Interviewer: An arginine on one of the target's strands lies where the nanobody's CDR2 and CDR3 loops both make contact. The target is a nuclear transport factor 2 family protein from Phenylobacterium.

Its sequence is: MRRFILGAALALGCAMPAVAADAEDAAIVAQIERFFGAMRAQDTATLKAILVDDAALTAQRVRPEGVQLRRYVGREWADSVGGQPGLDERVWDPLVMRRGPMAVVWAPYEFRLNGKTTHCGIDVFDMVKIEGAWRIAHLMWTQEPDGCAELKAPPKKR

The starting nanobody is: DVQLVESGGGLVQPGGSLRLSCAASGRTSSIFTMGWFRQAPGKAREFVVAIERDSDQLDAVSLEGRFTISRDNAKNTVYLQINSLRPEDTAVYYCASNRYPILDYNNIAGGMQYWGQGTLVTVSS

Backbone model:
């Protein structure tokens, strides 16, 4: 006398991938924030733990005569800056692009030394997931002493 | 706890070349950045060139690439090669070091922790 068709179970399955994607992006951003927290705390061990063993770092400055690059070995850079007090780097509005265990993060940043802003720029993180943890394989950034006002301006509307 | 001693200054003719040396001693394993500065009579000290560990040199734009820094890690020494010398290159040249990367490009001298006593370069006609 009574027949019911229960078709509601499939709708719940479609939400699971979106929640997982948000959680991975949040984990990536949390690792980047942990990296900057380690710089502020002079925590060299955490800086090295987030960098992969052979991480490379590249600073870029545009000068009137062209682009100048400076390259660092990640662990040597971490040994140097991890002991220095007064470092305070902050990012805002990070843009995460992720595919499986690889992500790229584009973020404007401001750098302060002993409370004084010395420059702003763009950070580009090449991230890799290894043994369940997101780590930095390469970090590239621009150094723009005069770029802070433009980079801090509100993003354009669509 | 880093000591820096410059040498190689002297009298040279315009168009010549000169190589300055800066020998580091003490806790030299902590050195990340080394640089050269100069002070002409009656002028402010100015940045010439620096080198960070495992990086290309950073030089002052106004010096037109005539100044090259290099390092010999086995001797804990950096060199300043000065080419095409001009009378306006007459100055006391100072070596400086820091354990950190250059973080304030508008005040490179303010980030330096240790300074040498200087070596005089005189370019005479």

How does the binder meet that arginine?

Designer: That is target Arg70, which forms a salt bridge with binder Glu52 and lies against binder Ser55 and Tyr105. Numbering runs sequentially along each chain, with no antibody scheme. Every structure and outcome here comes from computation, and nothing is measured. Each mutant is compared with the baseline, the best design so far.

Interviewer: What does L103Q + N106V do in CDR3? Leu103 rests on target Phe111 and makes a backbone hydrogen bond to Thr118, while Asn106 grazes target Pro145.

Designer: Predicted affinity is about the same, so the baseline stays. Gln103 adds contacts with target Gln84, Leu87 and His119, and Val106 settles against target Pro145. Contacts lost at binder Ser55 and Tyr100 may offset those gains.

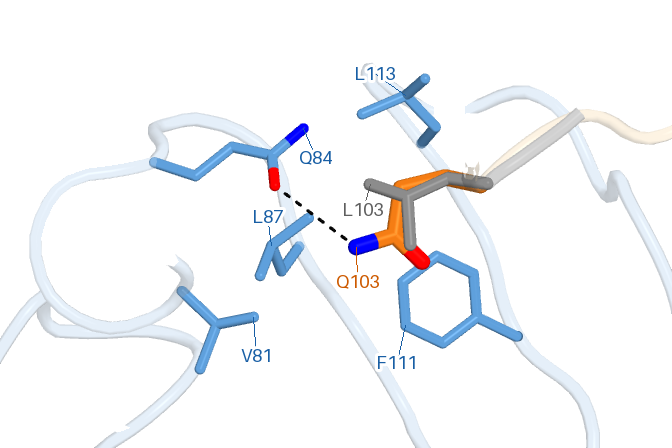
L103Q is shown with the old side chain gray, the new one orange, and target residues including Gln84, Leu87 and Phe111 blue. Each close-up shows one of several predicted models, with close polar atoms joined by dashes; the text goes by what most predictions agree on, which may be fewer bonds.

Interviewer: In CDR2, Ser55 touches target Arg70 and hydrogen-bonds to the backbone of Arg71. What about S55N?

Designer: It scores below the baseline. The mutant has no reliably modelled pose, so contacts cannot explain why.

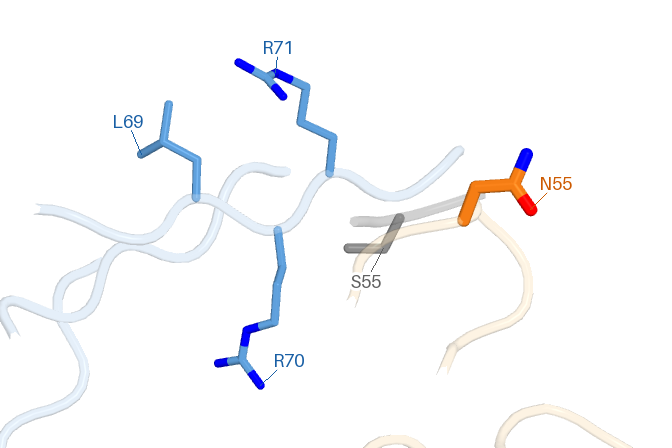
S55N is overlaid on the earlier design's pose beside target Leu69, Arg70 and Arg71.

Interviewer: And E52Y? Besides its salt bridge, Glu52 in CDR2 leans on target Tyr72 and hydrogen-bonds to it.

Designer: That is predicted to weaken binding greatly, and the binder's placement becomes uncertain. A neutral, bulky ring probably cannot stand in for a carboxylate paired with target Arg70.

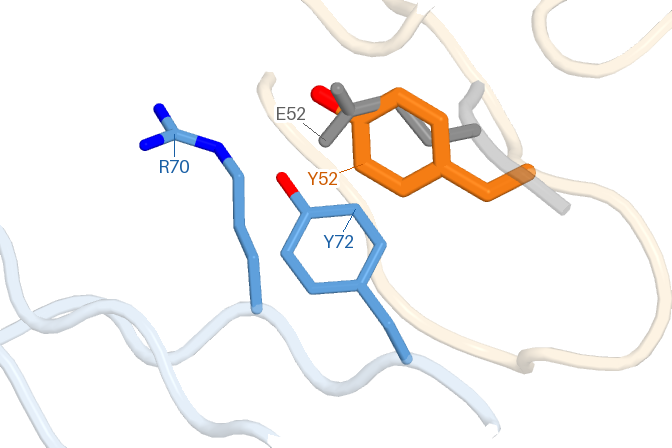
E52Y appears with target Arg70 and Tyr72.

Interviewer: Ile102 in CDR3 only brushes target Arg70 and Gln143. How does I102E fare?

Designer: Predicted affinity is lower, with no dependable pose to inspect. A nearby arginine does not guarantee a salt bridge, and partly burying a charge may cost more than it returns.

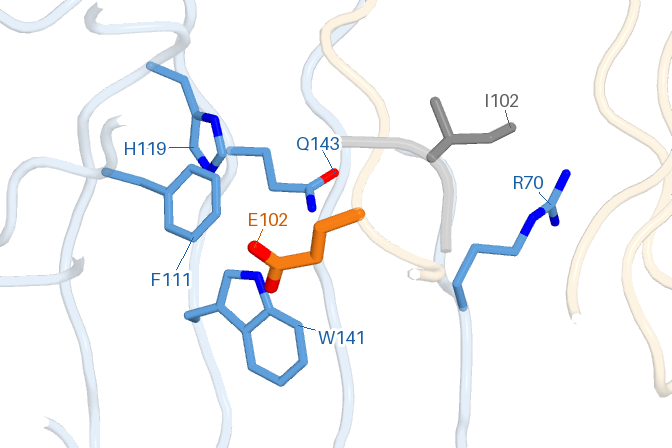
I102E is shown among target Arg70, Phe111, His119, Trp141 and Gln143.

Interviewer: Over in CDR1, Phe32 lies against target Tyr72 and Ser80. What happens with F32W?

Designer: It scores about level with the baseline and is not kept. Trp32 retains both contacts and reaches target Glu76, but hydrogen bonds from binder Ser55, Gln57 and Asp59 disappear. There seems to be room for a larger ring, without net benefit.

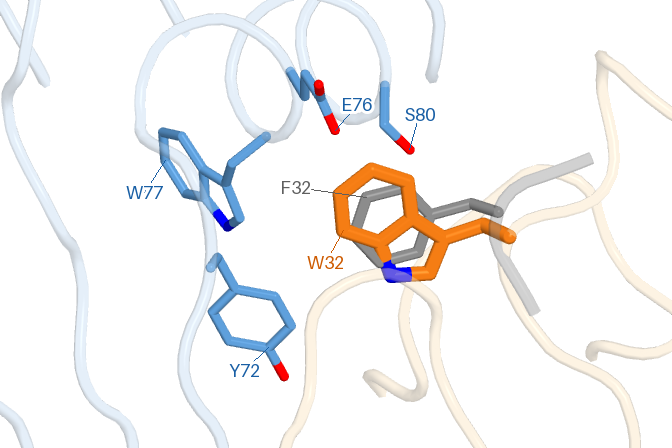
F32W is drawn with target Tyr72, Glu76, Trp77 and Ser80.

Interviewer: F32L + P101I changes that same phenylalanine along with CDR3's Pro101, which sits against target Val81. What is the result?

Designer: The pair is predicted to impair binding, and no trustworthy pose emerges. Losing the aromatic ring or the proline's rigidity could be responsible, but this mutant cannot separate them.

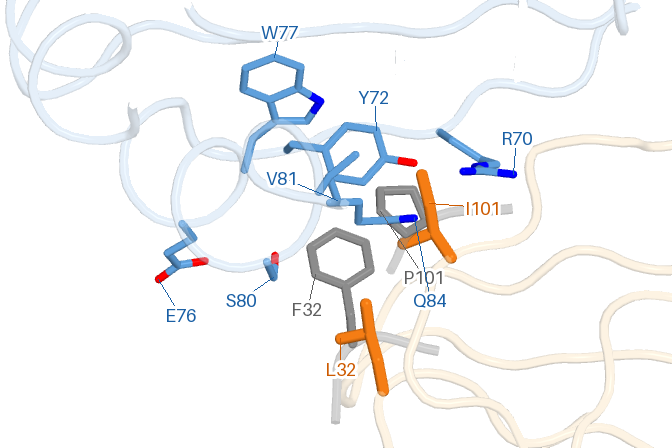
F32L + P101I is shown near target Tyr72, Trp77, Ser80 and Val81.

Interviewer: What about S55N + L103Y, replacing the serine beside target Arg70 and Arg71 and the leucine on target Phe111?

Designer: This mutant is predicted to bind better and becomes the baseline. Tyr103 contacts target Gln84, Leu87 and Phe111, with a hydrogen bond to Gln84. Asn55 keeps the serine's contacts and adds packing against target Arg71. Since S55N alone scores below the start, the tyrosine is the likelier contributor, perhaps by filling a hydrophobic patch, though the mutations may depend on each other.

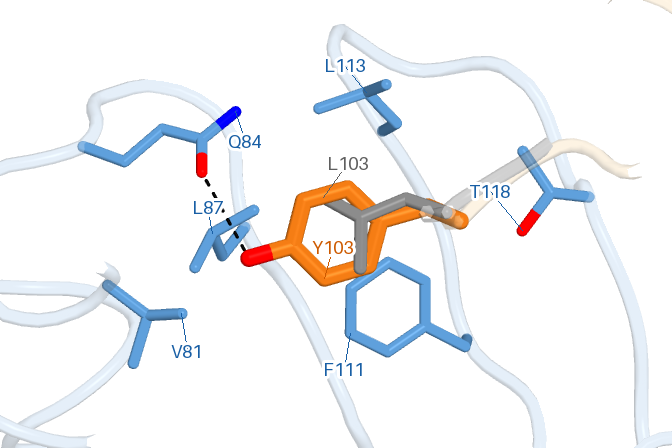
L103Y appears among target Gln84, Leu87, Phe111 and Thr118.

Interviewer: Binder Asp56 now makes a backbone hydrogen bond to target Arg70, as binder Arg99 does to target Ser80. How does D56S + R99S compare?

Designer: It scores below the new baseline. Ser56 takes over contacts with target Arg70 and Arg71 while binder Asn55 loses its own, and Ser99 hardly reaches the target. CDR2 may have shifted, but either mutation could be the cause.

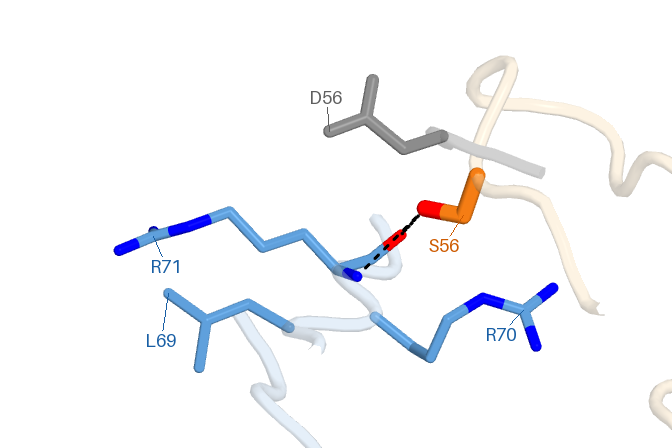
D56S is shown beside target Leu69, Arg70 and Arg71.

Interviewer: And D56P, at that same CDR2 aspartate whose backbone meets target Arg70?

Designer: Predicted affinity is higher, so D56P joins S55N + L103Y in the baseline. Pro56 keeps the backbone bond, and binder Tyr100 gains a hydrogen bond to target Gln84, though binder Gln57 and Val61 lose contacts. Proline restricts the backbone, so it may hold the loop in a suitable shape.

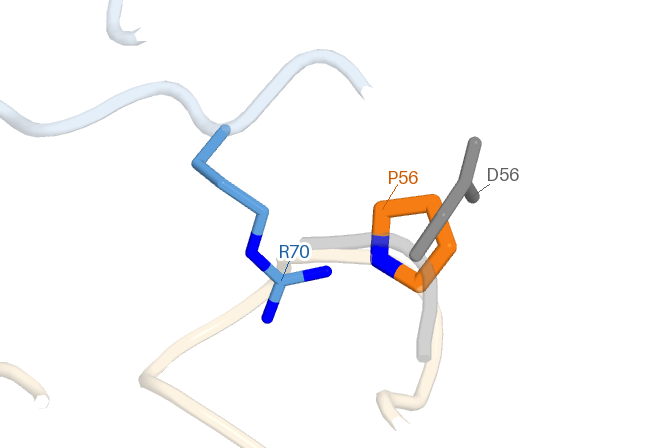
D56P is drawn with target Arg70.

Interviewer: What does F32S do, given Phe32's position against target Tyr72 and Ser80?

Designer: It is predicted to weaken binding. Ser32 makes no lasting contact with the target, and binder Asp104 loses its salt bridge to target Lys116. Serine is probably too small to cover the surface that the ring does.

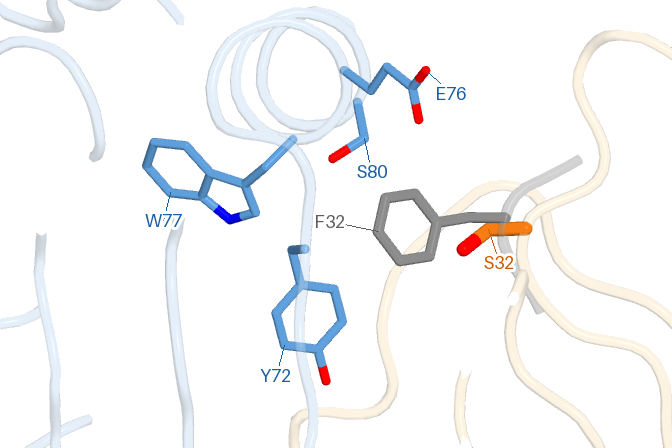
F32S appears with target Tyr72, Glu76, Trp77 and Ser80.

Interviewer: In this baseline, binder Tyr103 hydrogen-bonds to target Trp77 and rests on Leu87 and Phe111. What about Y103V?

Designer: The mutant is predicted to bind worse. Val103 still touches target Phe111 and makes a backbone bond to His119, but misses Trp77 and Leu87. A short, branched side chain seems to lack the reach for this patch.

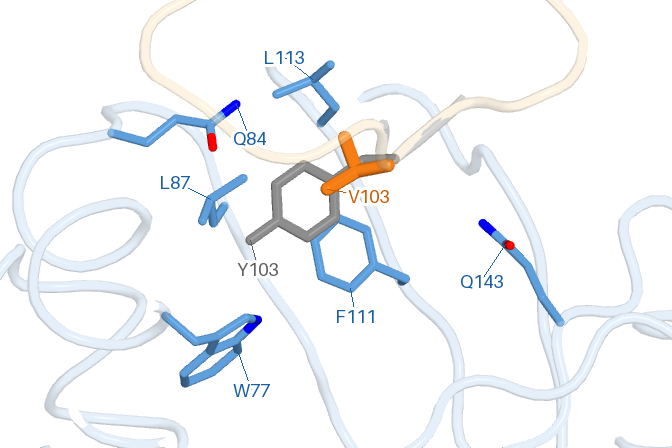
Y103V is shown among target Trp77, Gln84, Leu87 and Phe111.

Interviewer: Arg53 in CDR2 forms a salt bridge with target Glu76. How does R53W come out?

Designer: It scores below the baseline. Trp53 only skims that glutamate, and binder Pro56 loses its backbone bond to target Arg70. The likely cost is trading a charge pair for a ring with little to rest on.

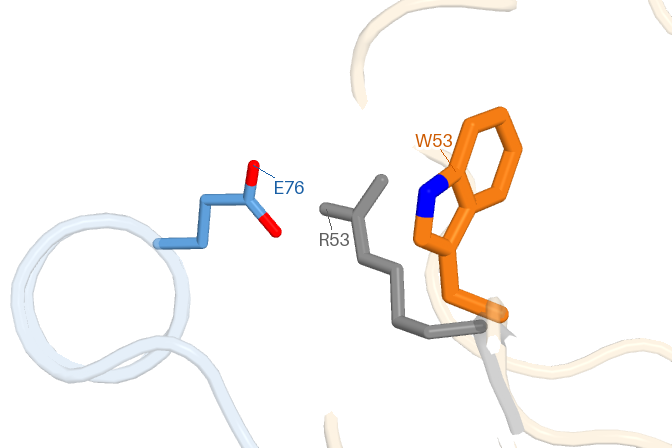
R53W is drawn beside target Glu76.

Interviewer: Take L58R + D104R. Leu58 in CDR2 lightly touches target Arg61, Gln68 and Arg70, while Asp104 in CDR3 pairs with target Lys116 and contacts Thr118.

Designer: Predicted affinity is far lower, and the binder cannot be placed with confidence. Both mutations put positive charge near positive target residues, so repulsion is plausible, though neither can be singled out.

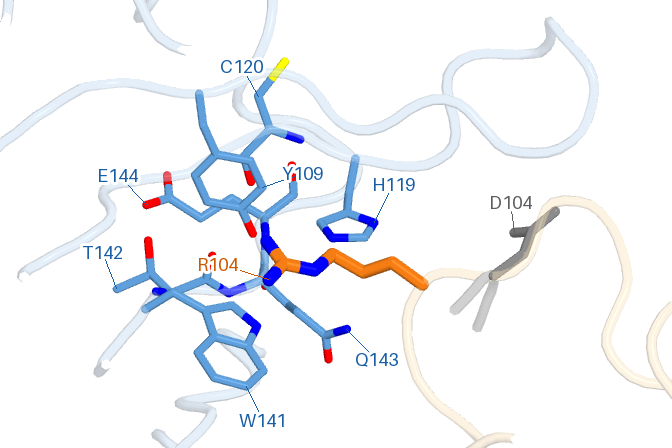
D104R is overlaid on the earlier design's pose near target His119, Trp141, Gln143 and Glu144.

Interviewer: Y103L restores the binder's original leucine where the tyrosine meets target Trp77, Leu87 and Phe111. What follows?

Designer: The reversal is predicted to impair binding. Leu103 lies against target Phe111 and Leu113, with a backbone bond to Thr118, but the Trp77 and Leu87 contacts are gone. This isolates the tyrosine's advantage in this baseline, which probably comes from its long ring and polar tip.

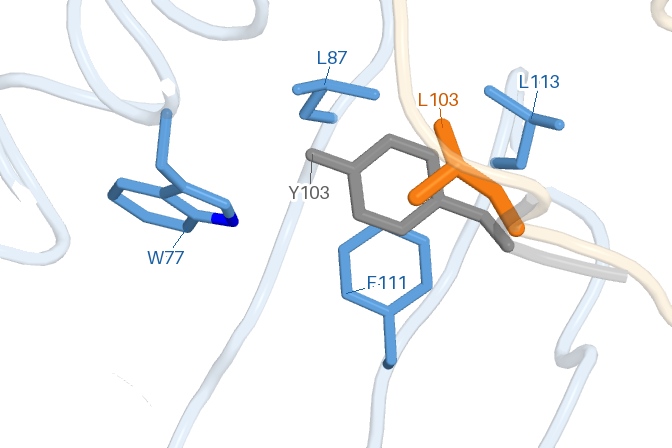
Y103L appears with target Trp77, Leu87, Phe111 and Leu113.

Interviewer: Tyr105 in CDR3 currently sits against target Arg61 and Gln143. What does Y105F do?

Designer: It scores below the baseline. Phe105 keeps both contacts and adds target Arg70, while binder Arg53 loses its salt bridge and binder Tyr100 its hydrogen bond. The hydroxyl seems to matter, but it shows no hydrogen bond to the target in this baseline, so local contacts leave the result unexplained.

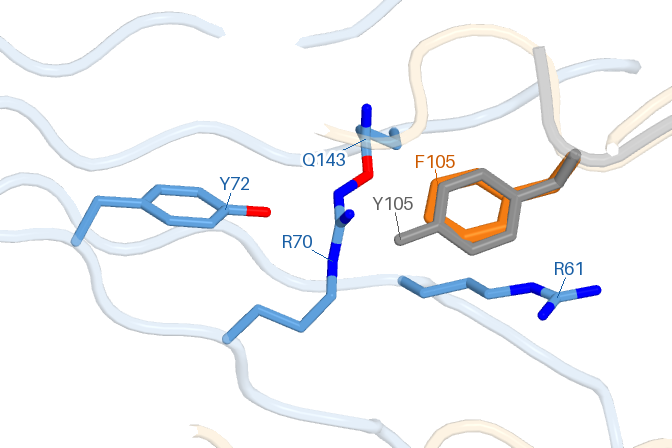
Y105F is shown with target Arg61, Arg70, Tyr72 and Gln143.

Interviewer: How does F32W fare on the present baseline, where Phe32 still touches target Tyr72 and Ser80?

Designer: Predicted affinity is again essentially unchanged, and phenylalanine stays. Trp32 adds target Glu76 and Trp77, but the losses elsewhere include binder Arg53's salt bridge and binder Pro101's contact with target Tyr72. The larger ring appears to exchange some interactions for others.

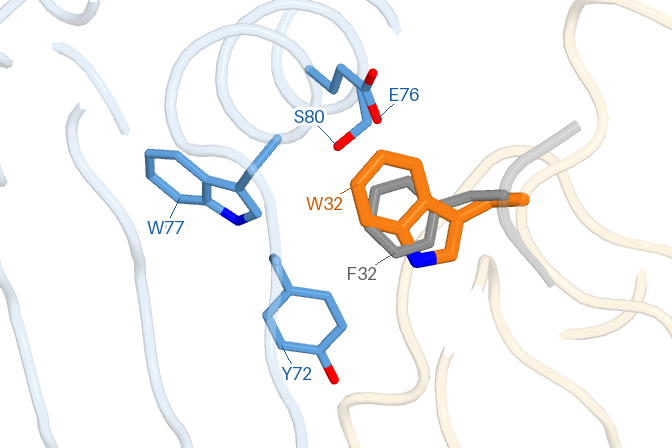
F32W is drawn beside target Tyr72, Glu76, Trp77 and Ser80.

Interviewer: Tyr100 in CDR3 leans on target Gln84 and hydrogen-bonds to it. What happens with Y100G?

Designer: It is predicted to strengthen binding greatly and enters the baseline. Gly100 itself scarcely touches the target, and binder Asp104 loses its salt bridge. However, binder Asn98 now hydrogen-bonds to target Gln84, and binder Arg99 to the backbone of target Asp79 and Ser80. Removing the ring, or gaining glycine's backbone freedom, may let these neighbours settle against the target's helix.

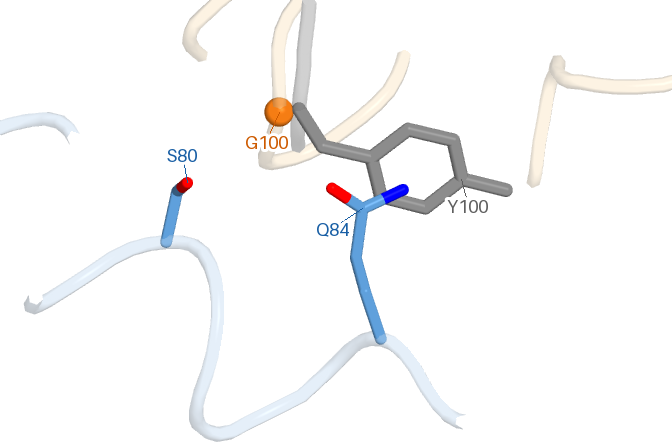
Y100G appears with target Ser80 and Gln84.

Interviewer: Binder Asn55 lies along target Arg70 and Arg71, hydrogen-bonding to the latter's backbone. What about N55Y?

Designer: That mutant is predicted to bind far worse. Tyr55 keeps the backbone bond and the contact with target Arg70, but binder Glu52 loses target Tyr72, and binder Phe32 loses target Ser80. The bulky ring may push the neighbouring interface out of position.

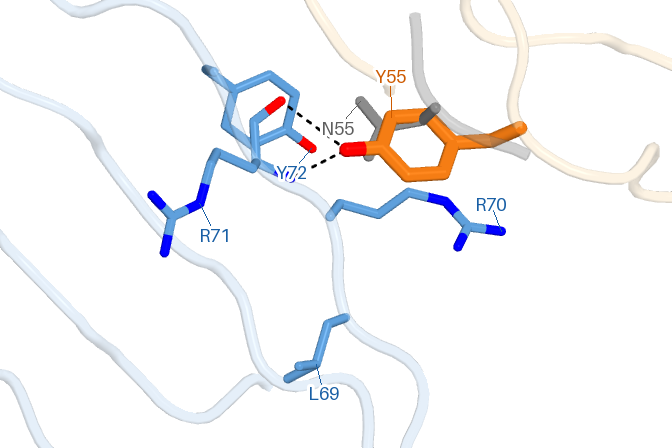
N55Y is shown beside target Leu69, Arg70, Arg71 and Tyr72.

Interviewer: Which design is best overall?

Designer: The one carrying S55N + D56P + Y100G + L103Y. It scores far above the start, and its interface is predicted with confidence.

Its sequence is: DVQLVESGGGLVQPGGSLRLSCAASGRTSSIFTMGWFRQAPGKAREFVVAIERDNPQLDAVSLEGRFTISRDNAKNTVYLQINSLRPEDTAVYYCASNRGPIYDYNNIAGGMQYWGQGTLVTVSS

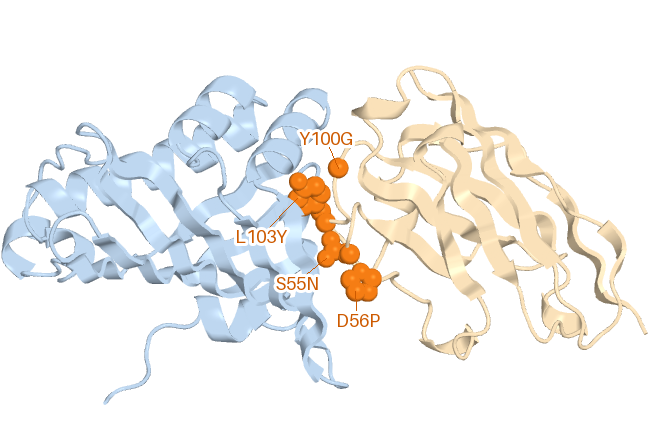
The whole final complex is shown with the target pale blue, the binder pale orange, and side chains that differ from the start as orange spheres.

Interviewer: So what does this target want from a binder?

Designer: In CDR2, the predictions favor complementary charges, with binder Glu52 facing target Arg70 and binder Arg53 facing target Glu76. They also favor a modest side chain at binder position 55 and proline at 56, beside the target's strand. CDR1 position 32 suits an aromatic ring against target Tyr72, either phenylalanine or tryptophan.

In CDR3, they favor tyrosine at 103 to reach target Trp77, Leu87 and Phe111, and tyrosine at 105 against target Arg61 and Gln143. Glycine at 100 appears to let binder Asn98 and Arg99 make their hydrogen bonds.

The predictions argue against bulky rings at binder positions 52, 53 and 55, smaller side chains such as serine at 32 or valine at 103, and glutamate at 102. Less certainly, because the mutations come as a pair, they also disfavor adding positive charge at binder positions 58 and 104, near the target's own arginines and lysine.